# Shaping a minibinder for a MmcQ/YjbR family protein

The target is a MmcQ/YjbR family DNA-binding protein from Actinomycetes.

Target sequence: MINADDVRRIALSLPETAEKEAWNMPTFRVAGKMYITIPDDRTSFAVRCPRHERAELIAAEPEKFWVPPHEASSAWVRVRLAALEDLDELRDILVDSWRQAAPERLADALPGGGAPGDGAGTGKR

Starting binder sequence: SEAEIRMYERILRTLNEILLIFEDMFLASGGEDVEAEEIAQEVFLMIRYFHHRLEMAEEELRRENQ

Computed backbone of the complex, before any changes:
């Protein structure tokens, strides 16, 4: 079963990612810029996602993606761990968020990643 | 209590307005206003903290009404 420890392990494998606890939540940052958080219940995590793309993801896969109303102003989307098919899908979602946050000097540090919501985990945009 | 719930809801609405301000400042800078982005990140985490507090207060009220 995919869990919050898998999120932490994969995040820390990404270039220049560091963990920092803030407001009693694990956060993961690349060069200081936050791109993953794990809410207190540890059944979900949040990643960067522009609001218009977030609406499309939620409409397409509401069992997997959502945004609480109080987070609607953010550019973040929540992901249910139990809805993920495998670790490759999890990695693709985390890498997509990492790319949004990573400084330009790291643009070539990872191979191309899949889009969020790619169920195959080996898919390519 | 209901008063506690209203207080947390007010805090959350205010934090969301603040979040929008700093996200807008960051976007208007073309991604160069790092301080605005850092503030937005902290405000986002505050929103999650107070939402947790709101959920606790709502659960307490439901138990009182049983």
């Amino acid at each position: 079963m995919i869990n919050a420890d898998d999120v932490r392990r994969i995040a820390l494998s990404l270039p220049e990612t560091a963990e920092k606890e803030a407001w009693n939540m694990p956060t993961f940052r690349v060069a200081g810029k936050m791109y993953i958080t794990i809410p207190d219940d540890r059944t979900s995590f949040a990643v960067r996602c522009p609001r218009h793309e977030r609406a499309e993801l939620i409409a397409a896969e509401p069992e997997k993606f959502w945004v609480p109303p109080h987070e609607a102003s953010s550019a973040w989307v929540r992901v249910r761990l139990a809805a993920l098919e495998d670790l490759d899908e999890l990695r693709d979602i985390l890498v997509d968020s990492w790319r949004q946050a990573a400084p330009e000097r790291l643009a070539d540090a990872l191979p191309g990643g899949g889009a969020p919501g790619d169920g195959a985990g080996t898919g390519k945009r | 209590s209901e008063a506690e719930i209203r207080m947390y809801e007010r805090i959350l609405r205010t934090l969301n307005e603040i979040l929008l301000i700093f996200e807008d400042m960051f976007l208007a800078s073309g991604g160069e206003d790092v301080e605005a982005e850092e503030i937005a990140q902290e405000v986002f985490l505050m929103i999650r903290y107070f939402h947790h507090r709101l959920e606790m207060a709502e659960e307490e009220l439901r138990r009182e009404n049983q």

Nothing here has been tested at the bench: all structures and effects on binding are computed predictions.

## Charged partners and the target's serine loop

What does the replacement p.Glu37Leu do in the binder's second helix? It is predicted to be harmless, but no gain. Glu37 forms salt bridges with target Lys33 and Arg48, whereas leucine simply rests against Lys33. That packing may offset the lost charge pairs. The starting sequence remains the working design.

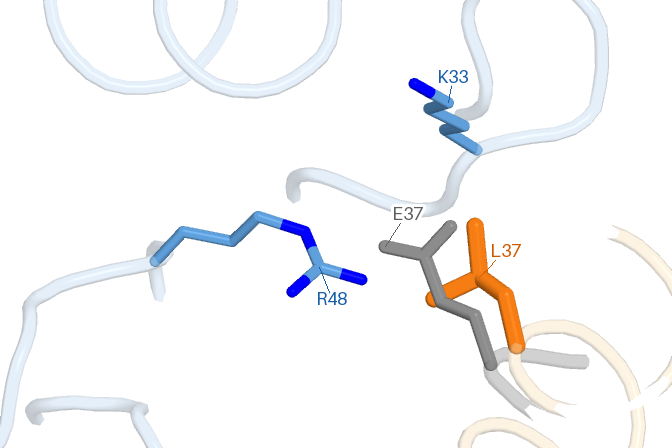
The p.Glu37Leu site, with the old side chain in gray, the new one in orange, and target Lys33 and Arg48 in blue. These views use one predicted model apiece and draw its polar contacts as dashes; only those that persist from model to model count as bonds in the text.

How does the first helix respond to p.Leu19Ile/p.Leu27Glu? Predicted affinity is far higher, and both replacements enter the working design. Ile19 lies against target Ser73 and Ser74, as leucine did, while Glu27 makes a salt bridge to target Arg51 from a position that had no lasting contact. This trial alone cannot divide the credit.

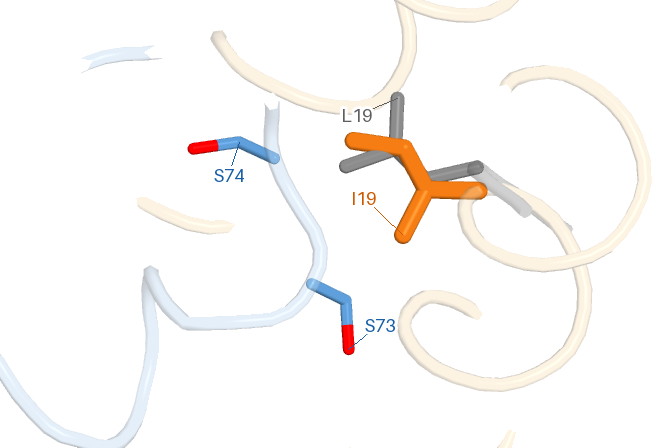
The replacement p.Leu19Ile beside target Ser73 and Ser74.

What follows from p.Ile19Thr/p.Arg48Lys, one change in each helix? This variant is predicted to bind far more weakly and is set aside. Thr19 touches target Ser73 but no longer Ser74. Binder Lys48 keeps the salt bridge to target Glu71, yet loses arginine's hydrogen bond to Thr37 and its contact with Pro39. Either replacement could be responsible.

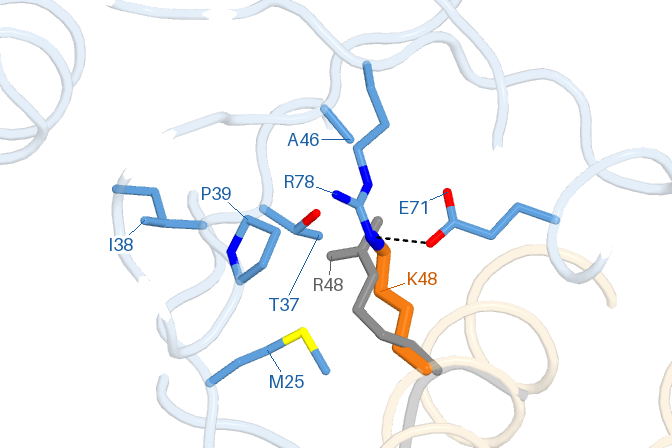
The binder's p.Arg48Lys among target Met25, Thr37, Pro39, Glu71 and Arg78.

Does p.Gly30Asp, in the loop between the binder's helices, matter? Predicted affinity hardly moves, so glycine stays. Neither residue makes a sustained contact with the target, which probably leaves the added charge without a partner.

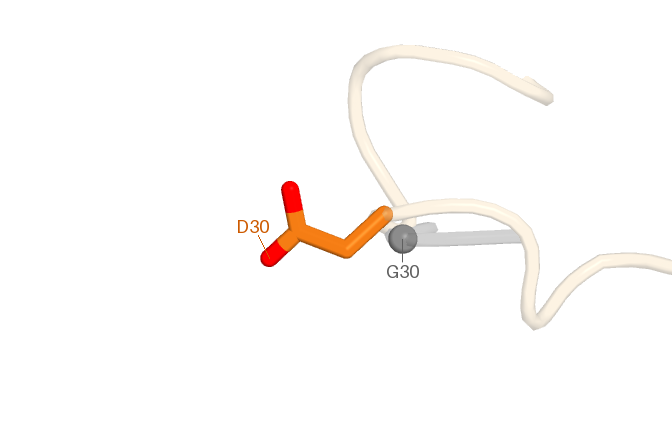
The p.Gly30Asp site, with no target residue near enough to draw.

What if p.Ile19Leu restores the original residue while binder Glu27 remains? The predicted effect is strongly negative, so Ile19 is kept. Both isomers touch target Ser73 and Ser74, but with leucine the binder's hydrogen bonds shift, and those from Glu23, Glu42 and His51 disappear. Isoleucine may seat the helix better by combining bulk with a branch near the backbone; leucine and threonine each offer only one of these.

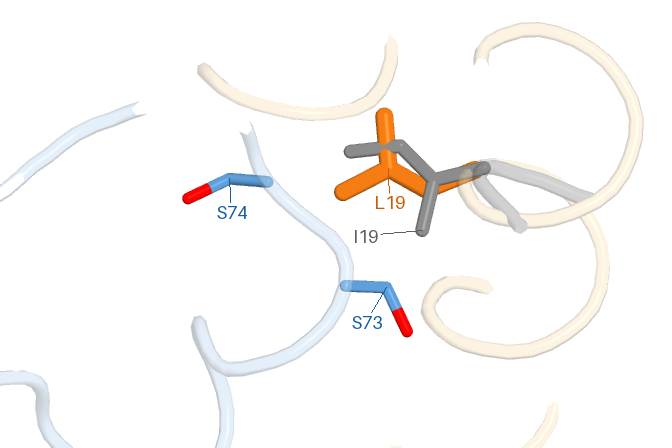
The replacement p.Ile19Leu next to target Ser73 and Ser74.

## Around target Trp23, Ala75 and His70

How does p.Tyr49Val fare in the second helix? It is expected to reduce affinity, and tyrosine stays. Valine still touches target Trp23, but a small aliphatic group presumably covers less of that broad ring system than tyrosine does. The hydrogen bond from binder Glu42 to Trp23 also goes.

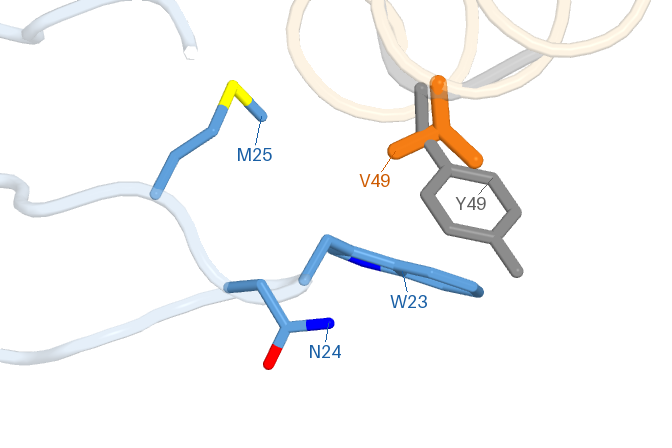
The replacement p.Tyr49Val with target Trp23, Asn24 and Met25.

What comes of adding two aromatic residues through p.Glu23Tyr/p.Met46Trp? Predicted affinity is lower, and neither is adopted. Binder Tyr23 keeps the hydrogen bond to the backbone of target Ala75 and adds packing there and on Ser74. Binder Trp46 meets target Trp23, as methionine did, but neighbouring Leu45 loses touch with target Met25 and Thr27. The extra bulk may disturb the fit, though neither replacement can be singled out.

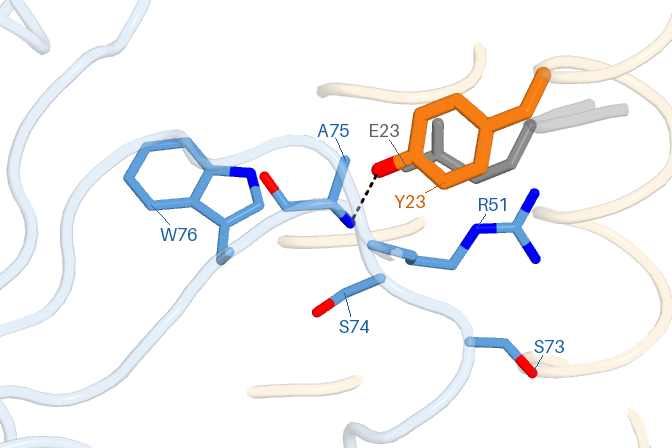
The replacement p.Glu23Tyr near target Arg51, Ser74, Ala75 and Trp76.

What does p.His51Ser do farther along the second helix? It is predicted to be harmful, so the working design is unchanged. Histidine both leans on target His70 and hydrogen-bonds to it; serine bonds to target Glu71 instead. Binder Ile47 also leaves His70, suggesting that serine is too small to support the packing here.

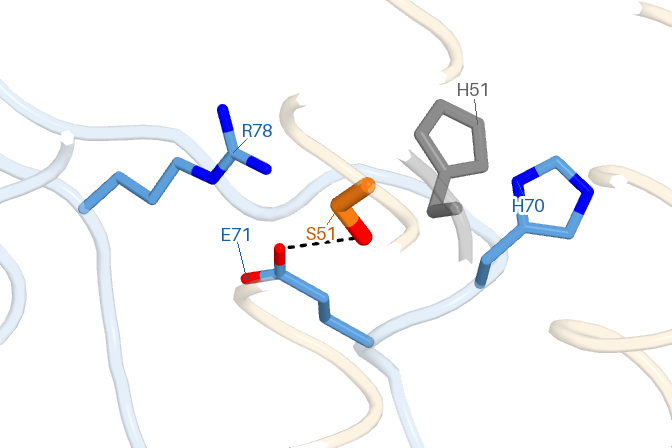
The replacement p.His51Ser facing target His70, Glu71 and Arg78.

How do the charge changes in p.Glu23Arg/p.Tyr49Glu play out? They are expected to reduce affinity sharply and are dropped. Binder Arg23 gives up the bond to target Ala75 and brings a positive charge beside target Arg51, which loses its salt bridge with binder Asp24. Glu49 still touches target Trp23 and gains a hydrogen bond to Asn24, but has no ring. Repulsion and poorer aromatic packing may both contribute.

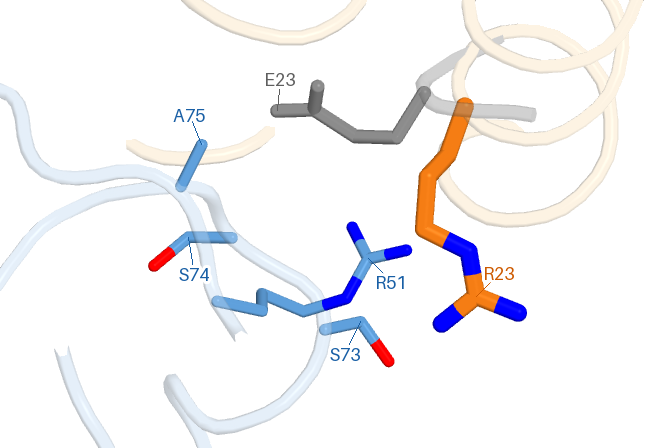
The replacement p.Glu23Arg with target Arg51, Ser73, Ser74 and Ala75.

## The surface near target Glu71 and Arg78, and its flanks

What happens when p.Arg48Leu removes a charge from the binder's second helix? The variant is predicted to bind more tightly and becomes the working design. Arginine had a salt bridge to target Glu71 and a hydrogen bond to Thr37, but sat close to the positive Arg78. Leucine nestles against target Met25 and Glu71. Escaping that repulsion, and the cost of stripping water from a charge, may outweigh the polar bonds lost.

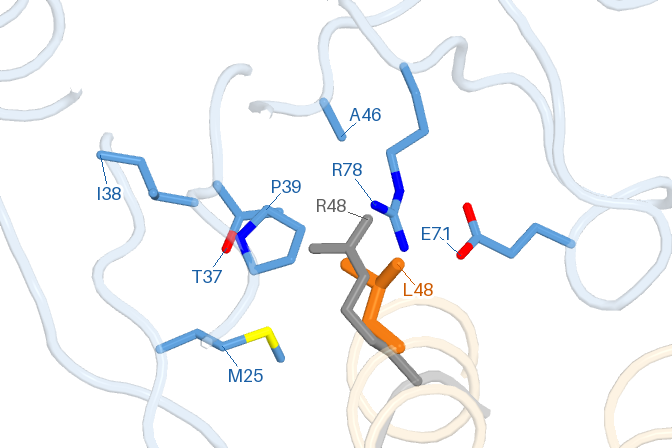
The binder's p.Arg48Leu among target Met25, Thr37, Pro39, Glu71 and Arg78.

Where does p.Glu23Ser/p.Met46Tyr lead? The predicted effect is negative, and the pair is left behind. Binder Glu23 lay against target Ser74 and Ala75 and bonded to the latter's backbone, whereas serine only grazes target Arg51. Tyr46 retains the contact with target Trp23. Serine's short reach is a plausible cause, but so is a ring at binder position 46.

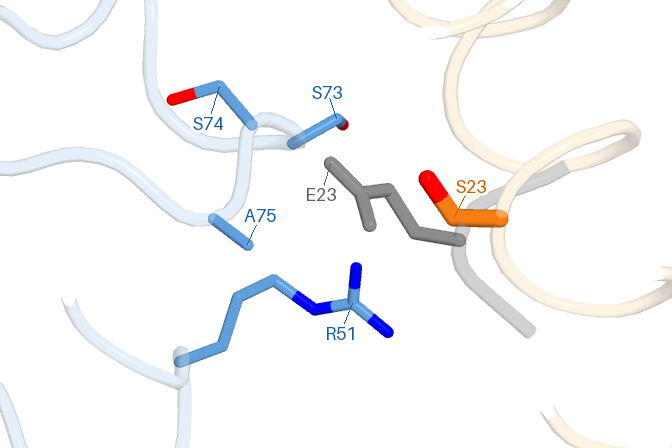
The replacement p.Glu23Ser near target Arg51, Ser74 and Ala75.

What is the effect of p.Gln41Glu/p.His51Arg, both in the second helix? Predicted affinity is about the same, so neither is taken up. Glu41 preserves glutamine's contacts with target Met34 and turns a hydrogen bond with target Arg48 into a salt bridge. Binder Arg51 leaves target His70, bonds to the Pro69 backbone and pairs with Glu71, but also approaches the like-charged Arg78. Gains and costs may cancel.

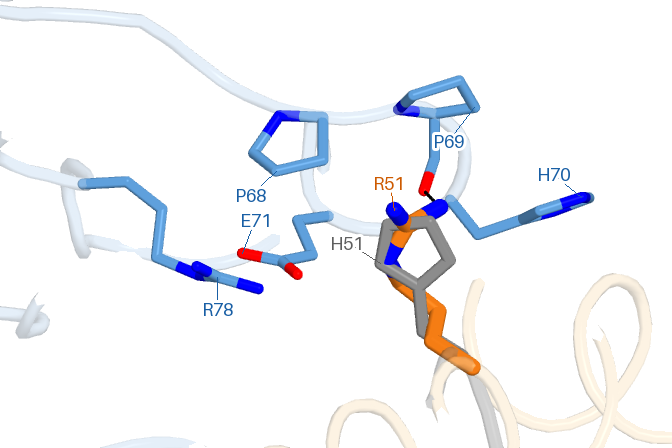
The replacement p.His51Arg alongside target Pro68, Pro69, His70, Glu71 and Arg78.

And what of p.Glu37Asp/p.His51Glu, on the same helix? The pair is expected to enhance affinity, and both join the working design. The shorter Asp37 keeps the salt bridges to target Lys33 and Arg48. Binder Glu51 still touches target His70 and trades histidine's hydrogen bond to Glu71 for a salt bridge with Arg78, despite lying near Glu71's negative charge. That new bridge is an appealing explanation, although Asp37 may share the credit.

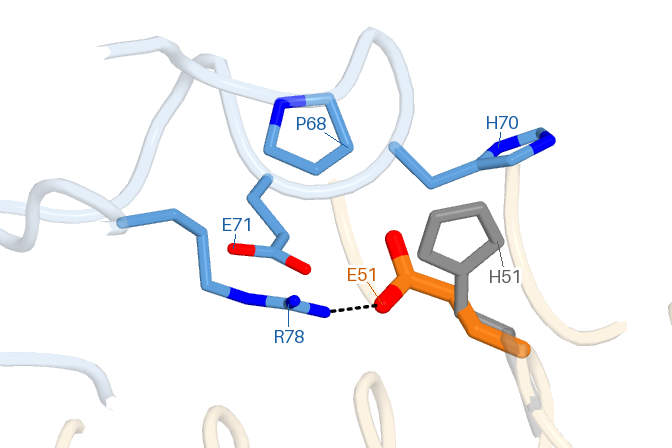
The replacement p.His51Glu alongside target Pro68, His70, Glu71 and Arg78.

## The hydrophobic patch and the polar rim

Do the smaller side chains of p.Met46Val/p.His52Asn make a difference? Together they are predicted to be harmless, with no advantage to carry forward. Val46 still reaches target Trp23, and Asn52 stays against target Asp40 without histidine's hydrogen bond. That bond appears dispensable, at least in this pairing.

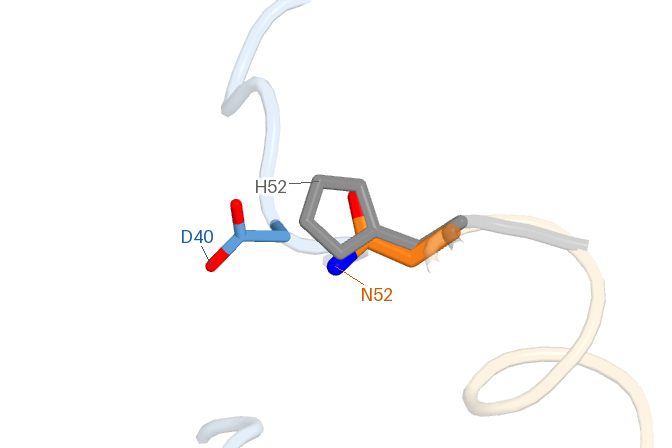
The replacement p.His52Asn beside target Asp40.

How does p.Leu45Val affect the middle of the second helix? The predicted effect is neutral, and leucine stays. Valine keeps target Trp23, Thr27 and Met34 as neighbours, exchanging Met25 and Thr37 for Ala22. Binder Phe44 and Leu48 now reach Thr37, perhaps compensating for the smaller side chain.

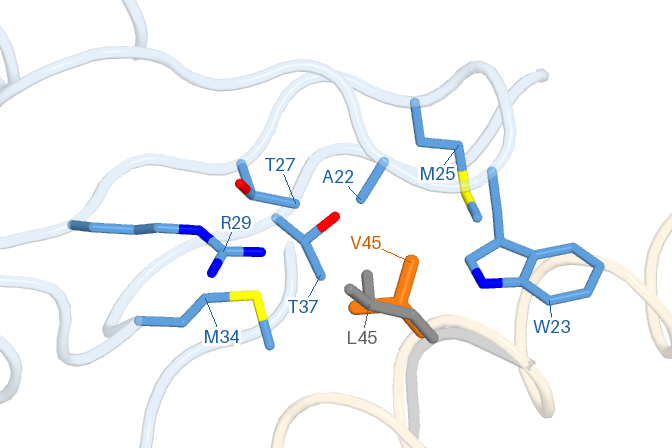
The replacement p.Leu45Val amid target Ala22, Trp23, Met25, Thr27, Met34 and Thr37.

What does p.Asn16Asp change in the first helix? Predicted affinity is essentially unchanged, so asparagine is retained. Both residues hydrogen-bond to the side chain and backbone of target Ser73, suggesting that their shared shape matters more than charge.

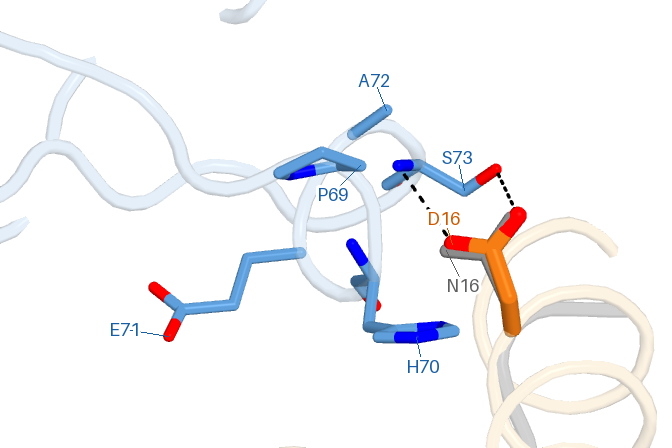
The replacement p.Asn16Asp near target His70, Ala72 and Ser73.

## The interface as a whole

The best design overall carries p.Leu19Ile/p.Leu27Glu/p.Glu37Asp/p.Arg48Leu/p.His51Glu. It is predicted to bind far more tightly than the start, and its interface is modelled with confidence.

Final binder sequence: SEAEIRMYERILRTLNEIILIFEDMFEASGGEDVEADEIAQEVFLMILYFEHRLEMAEEELRRENQ

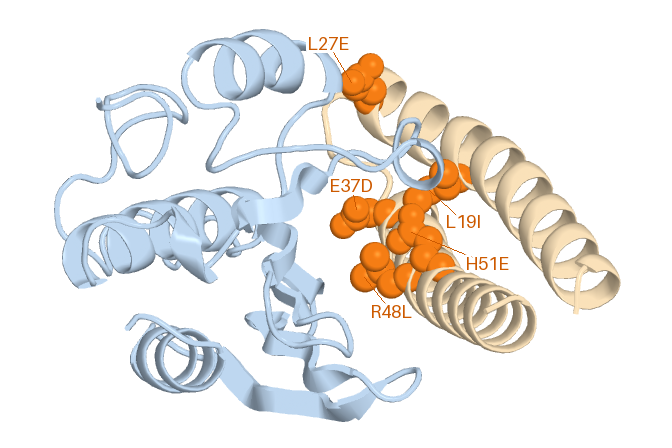
The final complex, with the target in pale blue, the binder in pale orange and the side chains that differ from the start as orange spheres.

The predictions most clearly favor isoleucine at binder position 19, against the target's serine loop, leucine over arginine at 48, and tyrosine over valine at 49, on target Trp23. Binder Phe44, never varied, and Leu45, where valine also serves, complete the hydrophobic centre.

Around that centre, the favored designs set acids opposite the target's bases: binder positions 24 and 27 face Arg51, 51 faces Arg78, and 37 faces Lys33 and Arg48. None of these acids is shown to help on its own, and leucine is tolerated at 37. Asparagine or aspartate at binder position 16, glutamate at 23 and glutamine at 41 supply hydrogen bonds to the target's backbone.

The predictions argue against leucine at binder position 19 and serine at 51. On the less certain evidence of paired replacements, they also discourage threonine at 19, giving up Glu23 (especially for a positive charge), large rings at 46, lysine at 48 and glutamate at 49.